Shaping a minibinder for ATP synthase subunit delta

One phenylalanine stands out on this target, the ATP synthase subunit delta of Buchnera aphidicola subsp. Schizaphis graminum: side chains from two helices of a 75-residue minibinder gather around its ring. Every structure and binding outcome here is computed, with nothing measured in the lab.

Target sequence: MSVLDTIARPYAKAIFELAIENQSIEKWKKTLIFINEIIRSKKIEKFLSGSLSPSYLSSFFIFVAGDHIDKDARNLIKLLAENQRFKIFNNILRQFLKLETSYQGNTIIELISAYSLQEHEIIDIRCILQKIFLSKIKFIYKIDHQILDGIIIKKADTVFDFSVRSYLKQLSDVLNF

Starting binder: HESEEARDQRLVQLFINALEGARRRVAKGEATDEQLLTFADALPLLQQFVAQNPDAPQKLRERLAEMKATVEANQ

Predicted starting complex, target first:
Amino acid sequence: MSVLDTIARPYAKAIFELAIENQSIEKWKKTLIFINEIIRSKKIEKFLSGSLSPSYLSSFFIFVAGDHIDKDARNLIKLLAENQRFKIFNNILRQFLKLETSYQGNTIIELISAYSLQEHEIIDIRCILQKIFLSKIKFIYKIDHQILDGIIIKKADTVFDFSVRSYLKQLSDVLNF
Amino acid sequence: HESEEARDQRLVQLFINALEGARRRVAKGEATDEQLLTFADALPLLQQFVAQNPDAPQKLRERLAEMKATVEANQ
């Protein structure tokens, strides 16, 4: 992994997390590909390496992209201009596409509870796990009356045991490490 | 297979489309102050692109001149 990929990964991860939250992965993919096509031109590359202010650079890309981008994409362009990160845009796109590929590969999660979970509880757990693992989640549901209360979440060899269903925030906090 | 020339032609068409869309918004009185500032900031870079690419289509030069005049009239 190159130094540029290391710098690009946080940007790609942040964009992908936003895309998961807003159910907009395909839209973001198309947007990133579109911006990268503009940046790849050697004829445009000068503008990216010149002494132009961040505001001129962001205005250029926002103008050219026009209706092809939304407010979130305009904010990304401004951020990249301010941090002088247009040079790594190809690396950002590649890291995003890797995350998309991993996301489509489904993470299998064994969800074990003492009692049947309500639908809204299952939806909440899915959303949290999708953000943590950056992956689609396929549940295997099990009911085990031997556990007194709470939820056991298993991913491969890793087991998480949570008391009381109302503590979904605890789940998020533990798994974000 | 896409050549560098084909990619450049798509880029030129993108610039033409962006200029026409922007001019249409200004002509209709629909451009915000922020959009007008964005257009004004972007135009020098487009002018530089055309200056460095003498093969740029005449249509691009025409649209660029029209948009520049439109922006100046609205400042």

That ring is the target's Phe63, part of a largely helical, hydrophobic surface that includes Ile44, Phe47, Tyr56, Phe60 and Val64, bordered by Lys43, Asp67 and Lys78. All mutations below are in the binder, and each candidate is built from and compared with the best design so far.

Q: In the binder's second helix, Glu34 forms a salt bridge with target Lys78, and Leu45 nestles among target Phe47, Leu52, Tyr56 and Phe60. Is E34S+L45K predicted to strengthen or weaken binding?

A: It is predicted to weaken it greatly, and no reliable bound arrangement emerges. Burying a charged lysine among hydrophobic groups is probably costly, though the lost salt bridge may also matter.

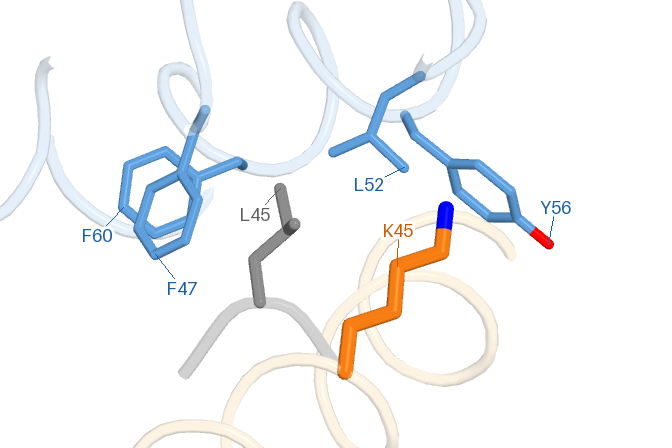
L45K is laid onto the earlier pose, with the old side chain gray, the new one orange, and target Phe47, Leu52, Tyr56 and Phe60 blue. These views use one predicted model apiece and draw its polar contacts as dashes; the text counts only contacts that most of the models share.

Q: The binder's first-helix Arg10 pairs with target Glu37, while its second-helix Asp41 touches target Tyr56 and hydrogen-bonds to Ser59. Does R10K+D41L hold on more tightly?

A: Seemingly not; its predicted grip loosens sharply, leaving its placement uncertain. Lysine keeps the positive charge, so suspicion falls on leucine, whose side chain cannot hydrogen-bond, but the two effects are not separated.

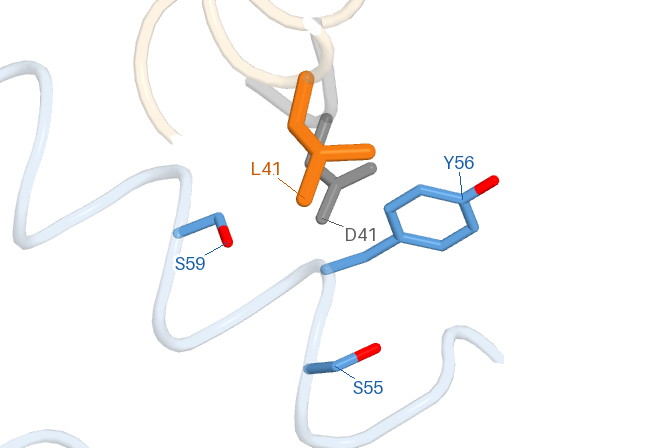
D41L is laid onto the earlier pose beside target Ser55, Tyr56 and Ser59.

Q: The binder's first-helix Phe15 contacts target Ile44, Phe60 and Val64, and its second-helix Phe49 meets target Lys43, Ile44 and Phe47. Could you check whether F15R+F49P gives the target a stronger partner?

A: No, a far weaker one is predicted, without a trustworthy pose. Arginine brings charge to an oily patch, and proline removes a ring and tends to break helices; either could be responsible.

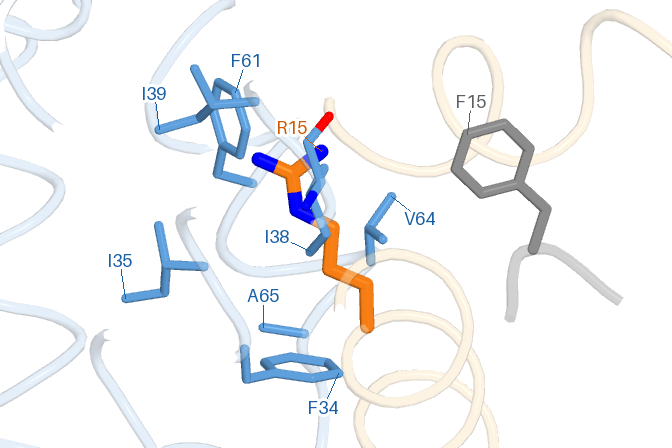
F15R is laid onto the earlier pose near target residues including Phe34, Ile38 and Val64.

Q: The binder's first-helix Arg25 pairs with target Asp67, and its second-helix Thr38 rests against target Ser59, Ile62 and Phe63. Is R25E+T38K expected to strengthen or weaken binding?

A: It is expected to weaken it severely, and the new contacts cannot be read with confidence. Glutamate may repel target Asp67, while a long, charged lysine may fit poorly in threonine's place.

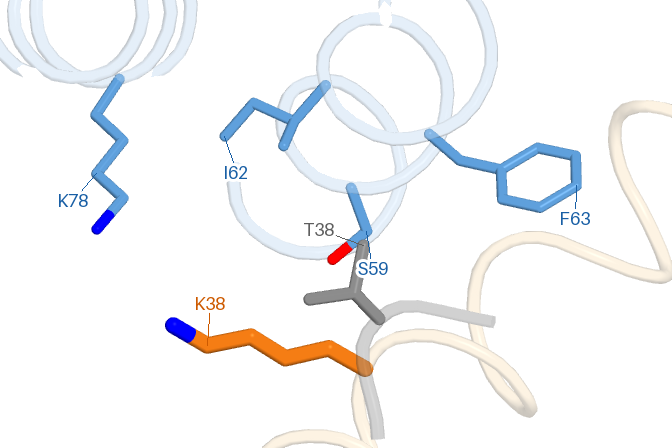
T38K is laid onto the earlier pose among target Ser59, Ile62, Phe63 and Lys78.

Q: E34Q+F49Y alters the binder's partner for target Lys78 and its ring against target Lys43, Ile44 and Phe47. Does this candidate hold on more tightly?

A: Seemingly not; its modelled grip is far looser, with no dependable docking. Both mutations look mild, but glutamine gives up the salt bridge, and tyrosine's hydroxyl may lack room or a partner.

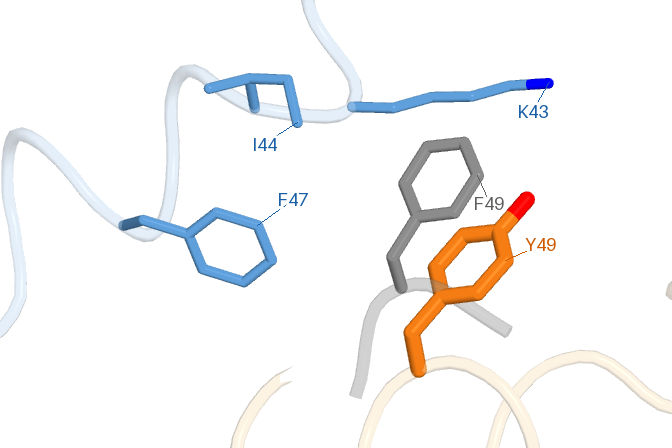
F49Y is laid onto the earlier pose against target Lys43, Ile44 and Phe47.

Q: Gln52, at the end of the binder's second helix, has no consistent contact with the target. Could you check whether Q52F makes a stronger partner?

A: No, an equivalent one is predicted. The ring reaches target Lys46, but such a peripheral contact apparently adds little. The starting binder remains the best design so far.

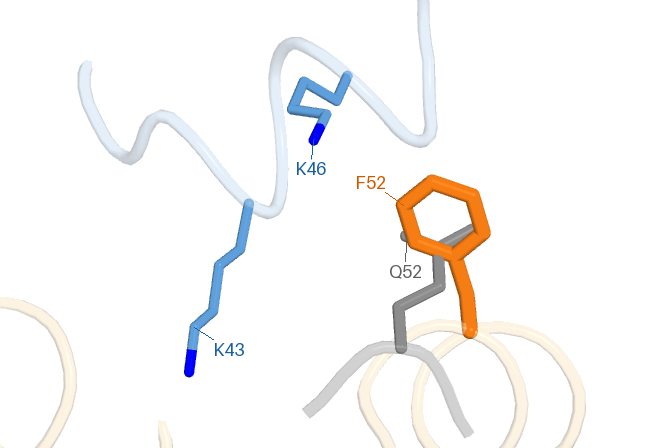
Q52F is shown with target Lys43 and Lys46.

Q: The binder's first-helix Leu19 leans on target Phe63, and its Asp41 lies against target Tyr56 and Ser59. Is L19I+D41R predicted to strengthen or weaken binding?

A: It is predicted to strengthen it greatly, and both mutations carry forward. Binder Ile19 and Arg41 keep those neighbors, although the hydrogen bond to Ser59 goes. Elsewhere, binder Arg7 gains a salt bridge to target Glu37, while binder Pro44 and Met67 reach target Tyr56 and Phe63, respectively. The whole binder may sit better, but neither mutation can take the credit alone.

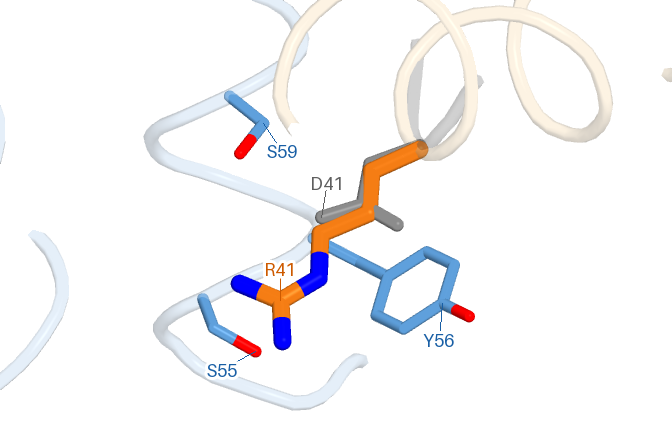
D41R is shown with target Ser55, Tyr56 and Ser59.

Q: Val12, in the binder's first helix, makes no lasting contact with the target. Does V12Y hold on more tightly?

A: Seemingly yes; predicted binding improves, and the mutation is kept. Tyr12 lies against target Lys43, which also gains a hydrogen bond from binder Asn53, and binder Glu2 no longer sits near the like-charged target Glu37. These changes plausibly outweigh the contacts lost between binder Leu11 and target Ile38, and between binder Phe15 and target Phe60.

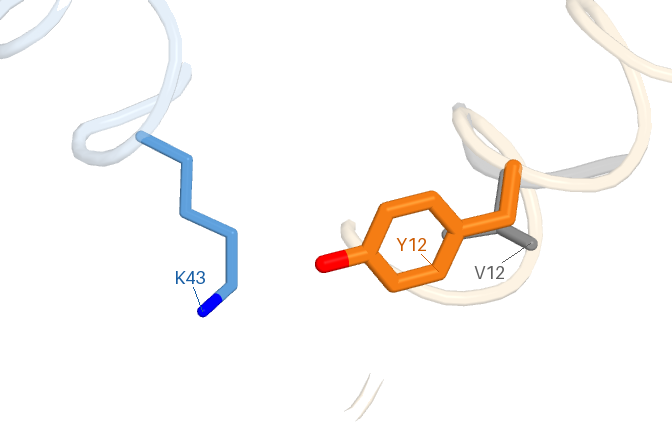
V12Y is shown with target Lys43.

Q: The binder's Arg41 lies along target Tyr56 and Ser59. Could you check whether R41N offers a stronger partner than the best design so far?

A: No, the prediction is an equivalent one, so arginine stays. Asparagine touches Tyr56 and hydrogen-bonds to Ser59, suggesting that a positive charge is not essential here.

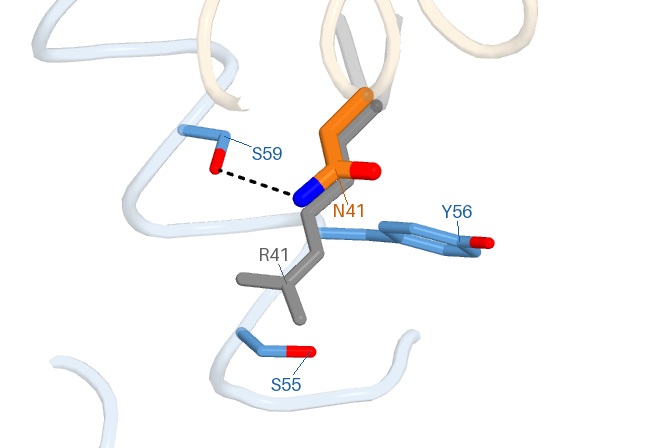
R41N is shown with target Ser55, Tyr56 and Ser59.

Q: One turn from binder Arg41, which touches target Tyr56 and Ser59, binder Leu45 sits among target Phe47, Tyr56 and Phe60. Is R41I+L45M predicted to strengthen or weaken binding?

A: It is predicted to weaken it drastically, and no convincing complex forms. Isoleucine removes a polar group beside the serine, and flexible methionine may fill the aromatic pocket less well than leucine. Either or both could be at fault.

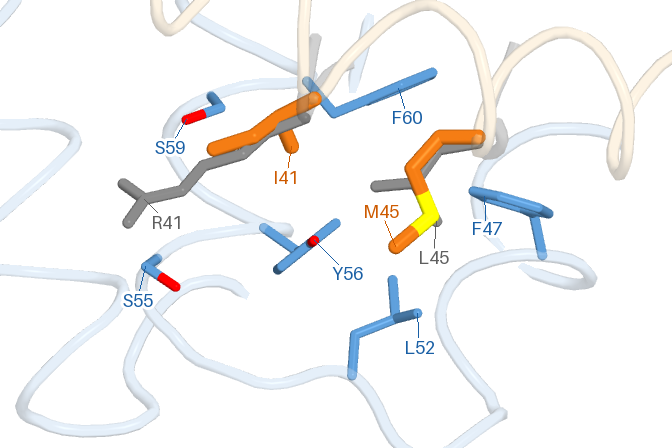
R41I+L45M is laid onto the earlier pose near target Phe47, Tyr56, Ser59 and Phe60.

Q: The binder's second-helix Ala42 touches target Phe63, and its loop residue Asn53 hydrogen-bonds to target Lys43. Does A42L+N53Y hold on more tightly?

A: Seemingly not; its computed grip loosens. Leu42 reaches target Tyr56, Ser59, Phe60 and Phe63, Tyr53 bonds to the backbone of Lys43, and binder Arg41 gains a backbone hydrogen bond with Tyr56. However, binder Ala18, Glu34 and Thr38 lose their respective links to target Val64, Lys78 and Ser59. The larger leucine may wedge the surfaces apart.

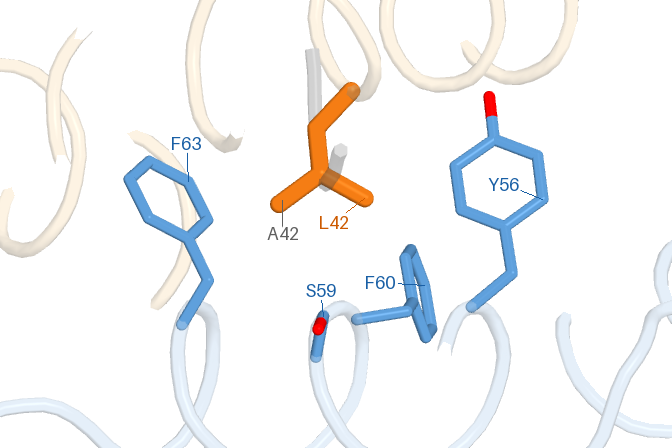
A42L is shown with target Tyr56, Ser59, Phe60 and Phe63.

Q: Binder Ile19 contacts target Phe63, and binder Leu45 contacts target Phe47, Tyr56 and Phe60. Could you check whether I19K+L45F makes a stronger partner?

A: No, a much weaker one is predicted, with its position on the target unresolved. Lysine probably suits the hydrophobic surroundings poorly, and phenylalanine may be too bulky for leucine's pocket.

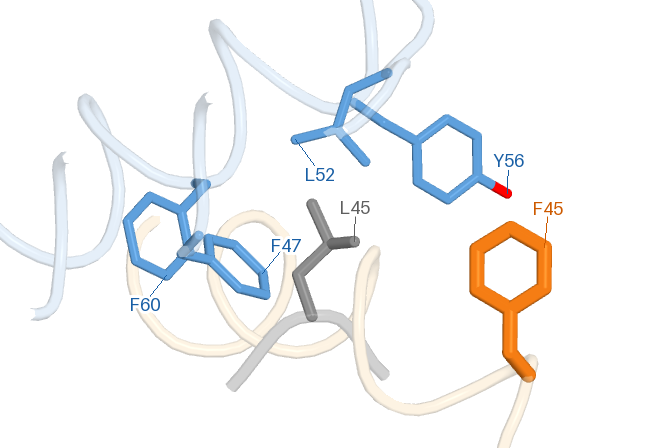
L45F is laid onto the earlier pose among target Phe47, Leu52, Tyr56 and Phe60.

Q: Glu4, early in the binder's first helix, forms a salt bridge with target Lys42. Is E4Q predicted to strengthen or weaken binding?

A: Neither; predicted binding stays about the same, and glutamate is retained. Glutamine makes no persistent contact, so this outlying salt bridge seems to contribute little, perhaps because water competes for both charges.

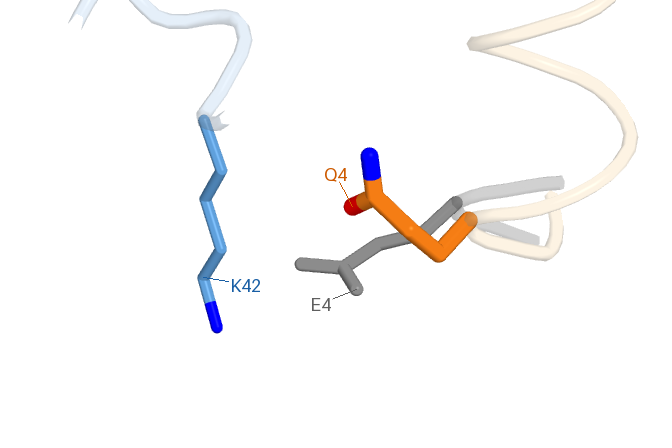
E4Q is shown with target Lys42.

Q: Binder Phe15 now touches target Val64, while Phe39, in the binder's second helix, meets target Phe63. Does F15M+F39A hold on more tightly?

A: Seemingly yes; the modelled grip tightens, and both mutations carry forward. Met15 still touches Val64 and Ala39 still touches Phe63, so the contacts do not explain the gain. Removing two bulky rings might ease crowding, but neither change is tested alone.

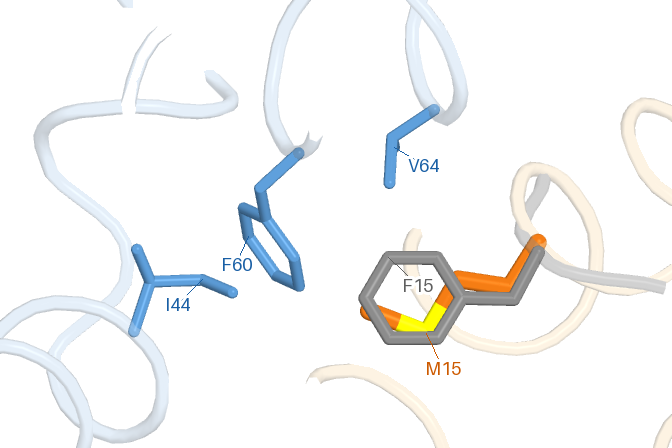
F15M is shown with target Ile44, Phe60 and Val64.

Q: The binder's first-helix Ala22 borders target Phe63, and its second-helix Gln48 borders target Phe47. Could you check whether A22F+Q48M gives the target a stronger partner?

A: No, a comparable one is predicted, and the pair is set aside. Each new side chain keeps the same neighbor, so extra hydrophobic bulk apparently finds little more to grip.

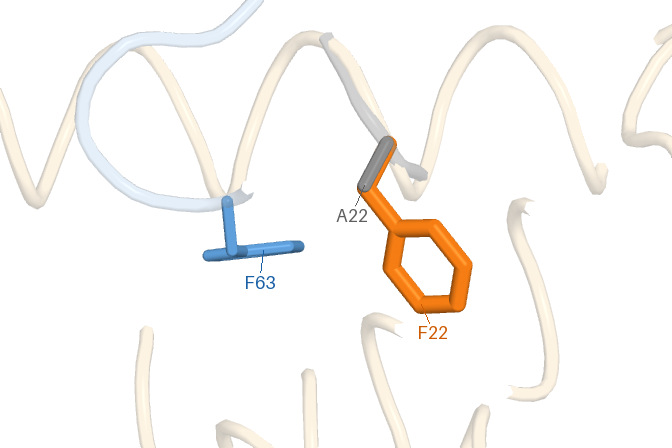
A22F is shown with target Phe63.

Q: The binder's Asn53 both touches and hydrogen-bonds to target Lys43. Is N53Y alone predicted to strengthen or weaken binding?

A: Neither; predicted binding is similar, so asparagine stays. Tyrosine rests on Lys43 and bonds to its backbone, seemingly an even trade. This points to A42L as the likelier cause of the loss with A42L+N53Y, although the surrounding design has since changed.

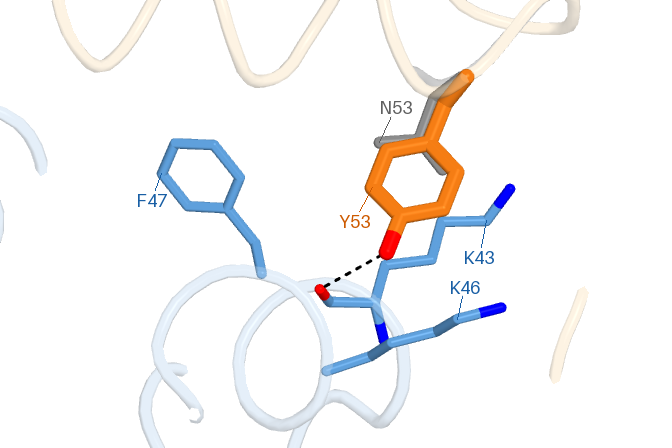
N53Y is shown with target Lys43, Lys46 and Phe47.

Q: In the binder's second helix, Asp33 has no regular target contact, while Thr38 meets target Ser59, Ile62 and Phe63. Does D33E+T38I hold on more tightly?

A: Seemingly not; its predicted grip stays similar, and neither mutation is kept. Glu33 finds no steady partner and Ile38 keeps threonine's neighbors, suggesting that a compact, branched shape matters more there than a hydroxyl.

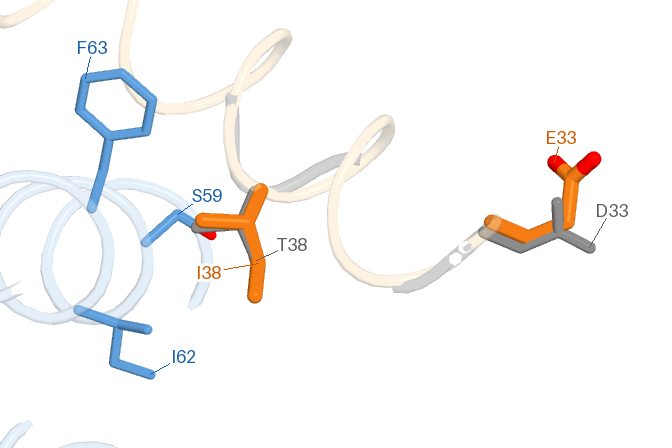
D33E+T38I is shown with target Ser59, Ile62 and Phe63.

Q: The binder's Arg41 now spans target Ser55, Tyr56 and Ser59. Could you check whether R41Q makes a stronger partner?

A: No, an equivalent one is predicted, and arginine remains. Like asparagine, glutamine touches Tyr56 and hydrogen-bonds to Ser59, which may make up for its shorter reach.

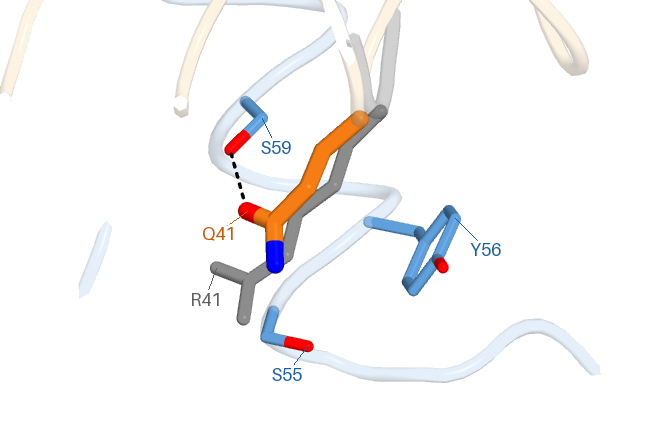
R41Q is shown with target Ser55, Tyr56 and Ser59.

The best design overall carries V12Y+F15M+L19I+F39A+D41R. Its interface is confidently modelled, and its predicted binding is far better than that of the start.

Final binder: HESEEARDQRLYQLMINAIEGARRRVAKGEATDEQLLTAARALPLLQQFVAQNPDAPQKLRERLAEMKATVEANQ

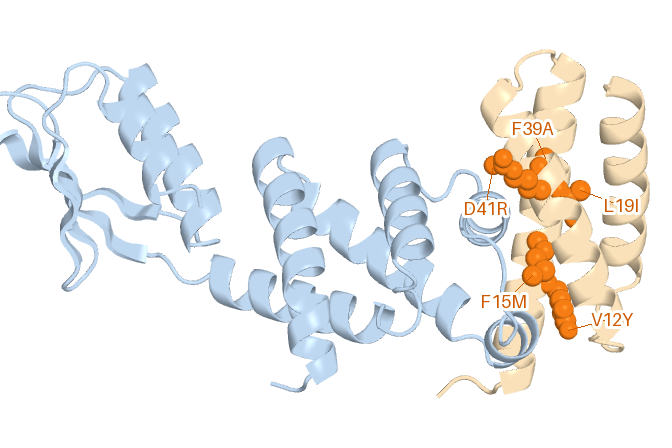
The whole final complex shows the target in pale blue and the binder in pale orange, with side chains that differ from the start as orange spheres.

For this target, the predictions favor a close hydrophobic fit over sheer bulk. Binder Ala18, Ile19, Ala22, Thr38, Ala39, Ala42, Leu43 and Leu46 surround target Phe63, while binder Leu14 and Met15 cover target Val64. Position 42 seems best kept small, whereas 22 tolerates a ring and 38 accepts isoleucine. Around target Phe47, the favored binder residues are Leu45 and Phe49: every candidate that replaces either fares far worse, though always with a second mutation present.

At the edges, the predictions favor arginine or a neutral amide at binder position 41, facing target Tyr56 and Ser59, and tyrosine at 12, joining binder Asp8 and Asn53 around target Lys43. Keeping the salt bridges from binder Arg25 and Glu34 is prudent, although their separate value is unknown. The changes to avoid, judging from paired mutations, are charge at binder positions 15, 19, 38 or 45, a purely hydrophobic side chain at 41, and proline in place of Phe49.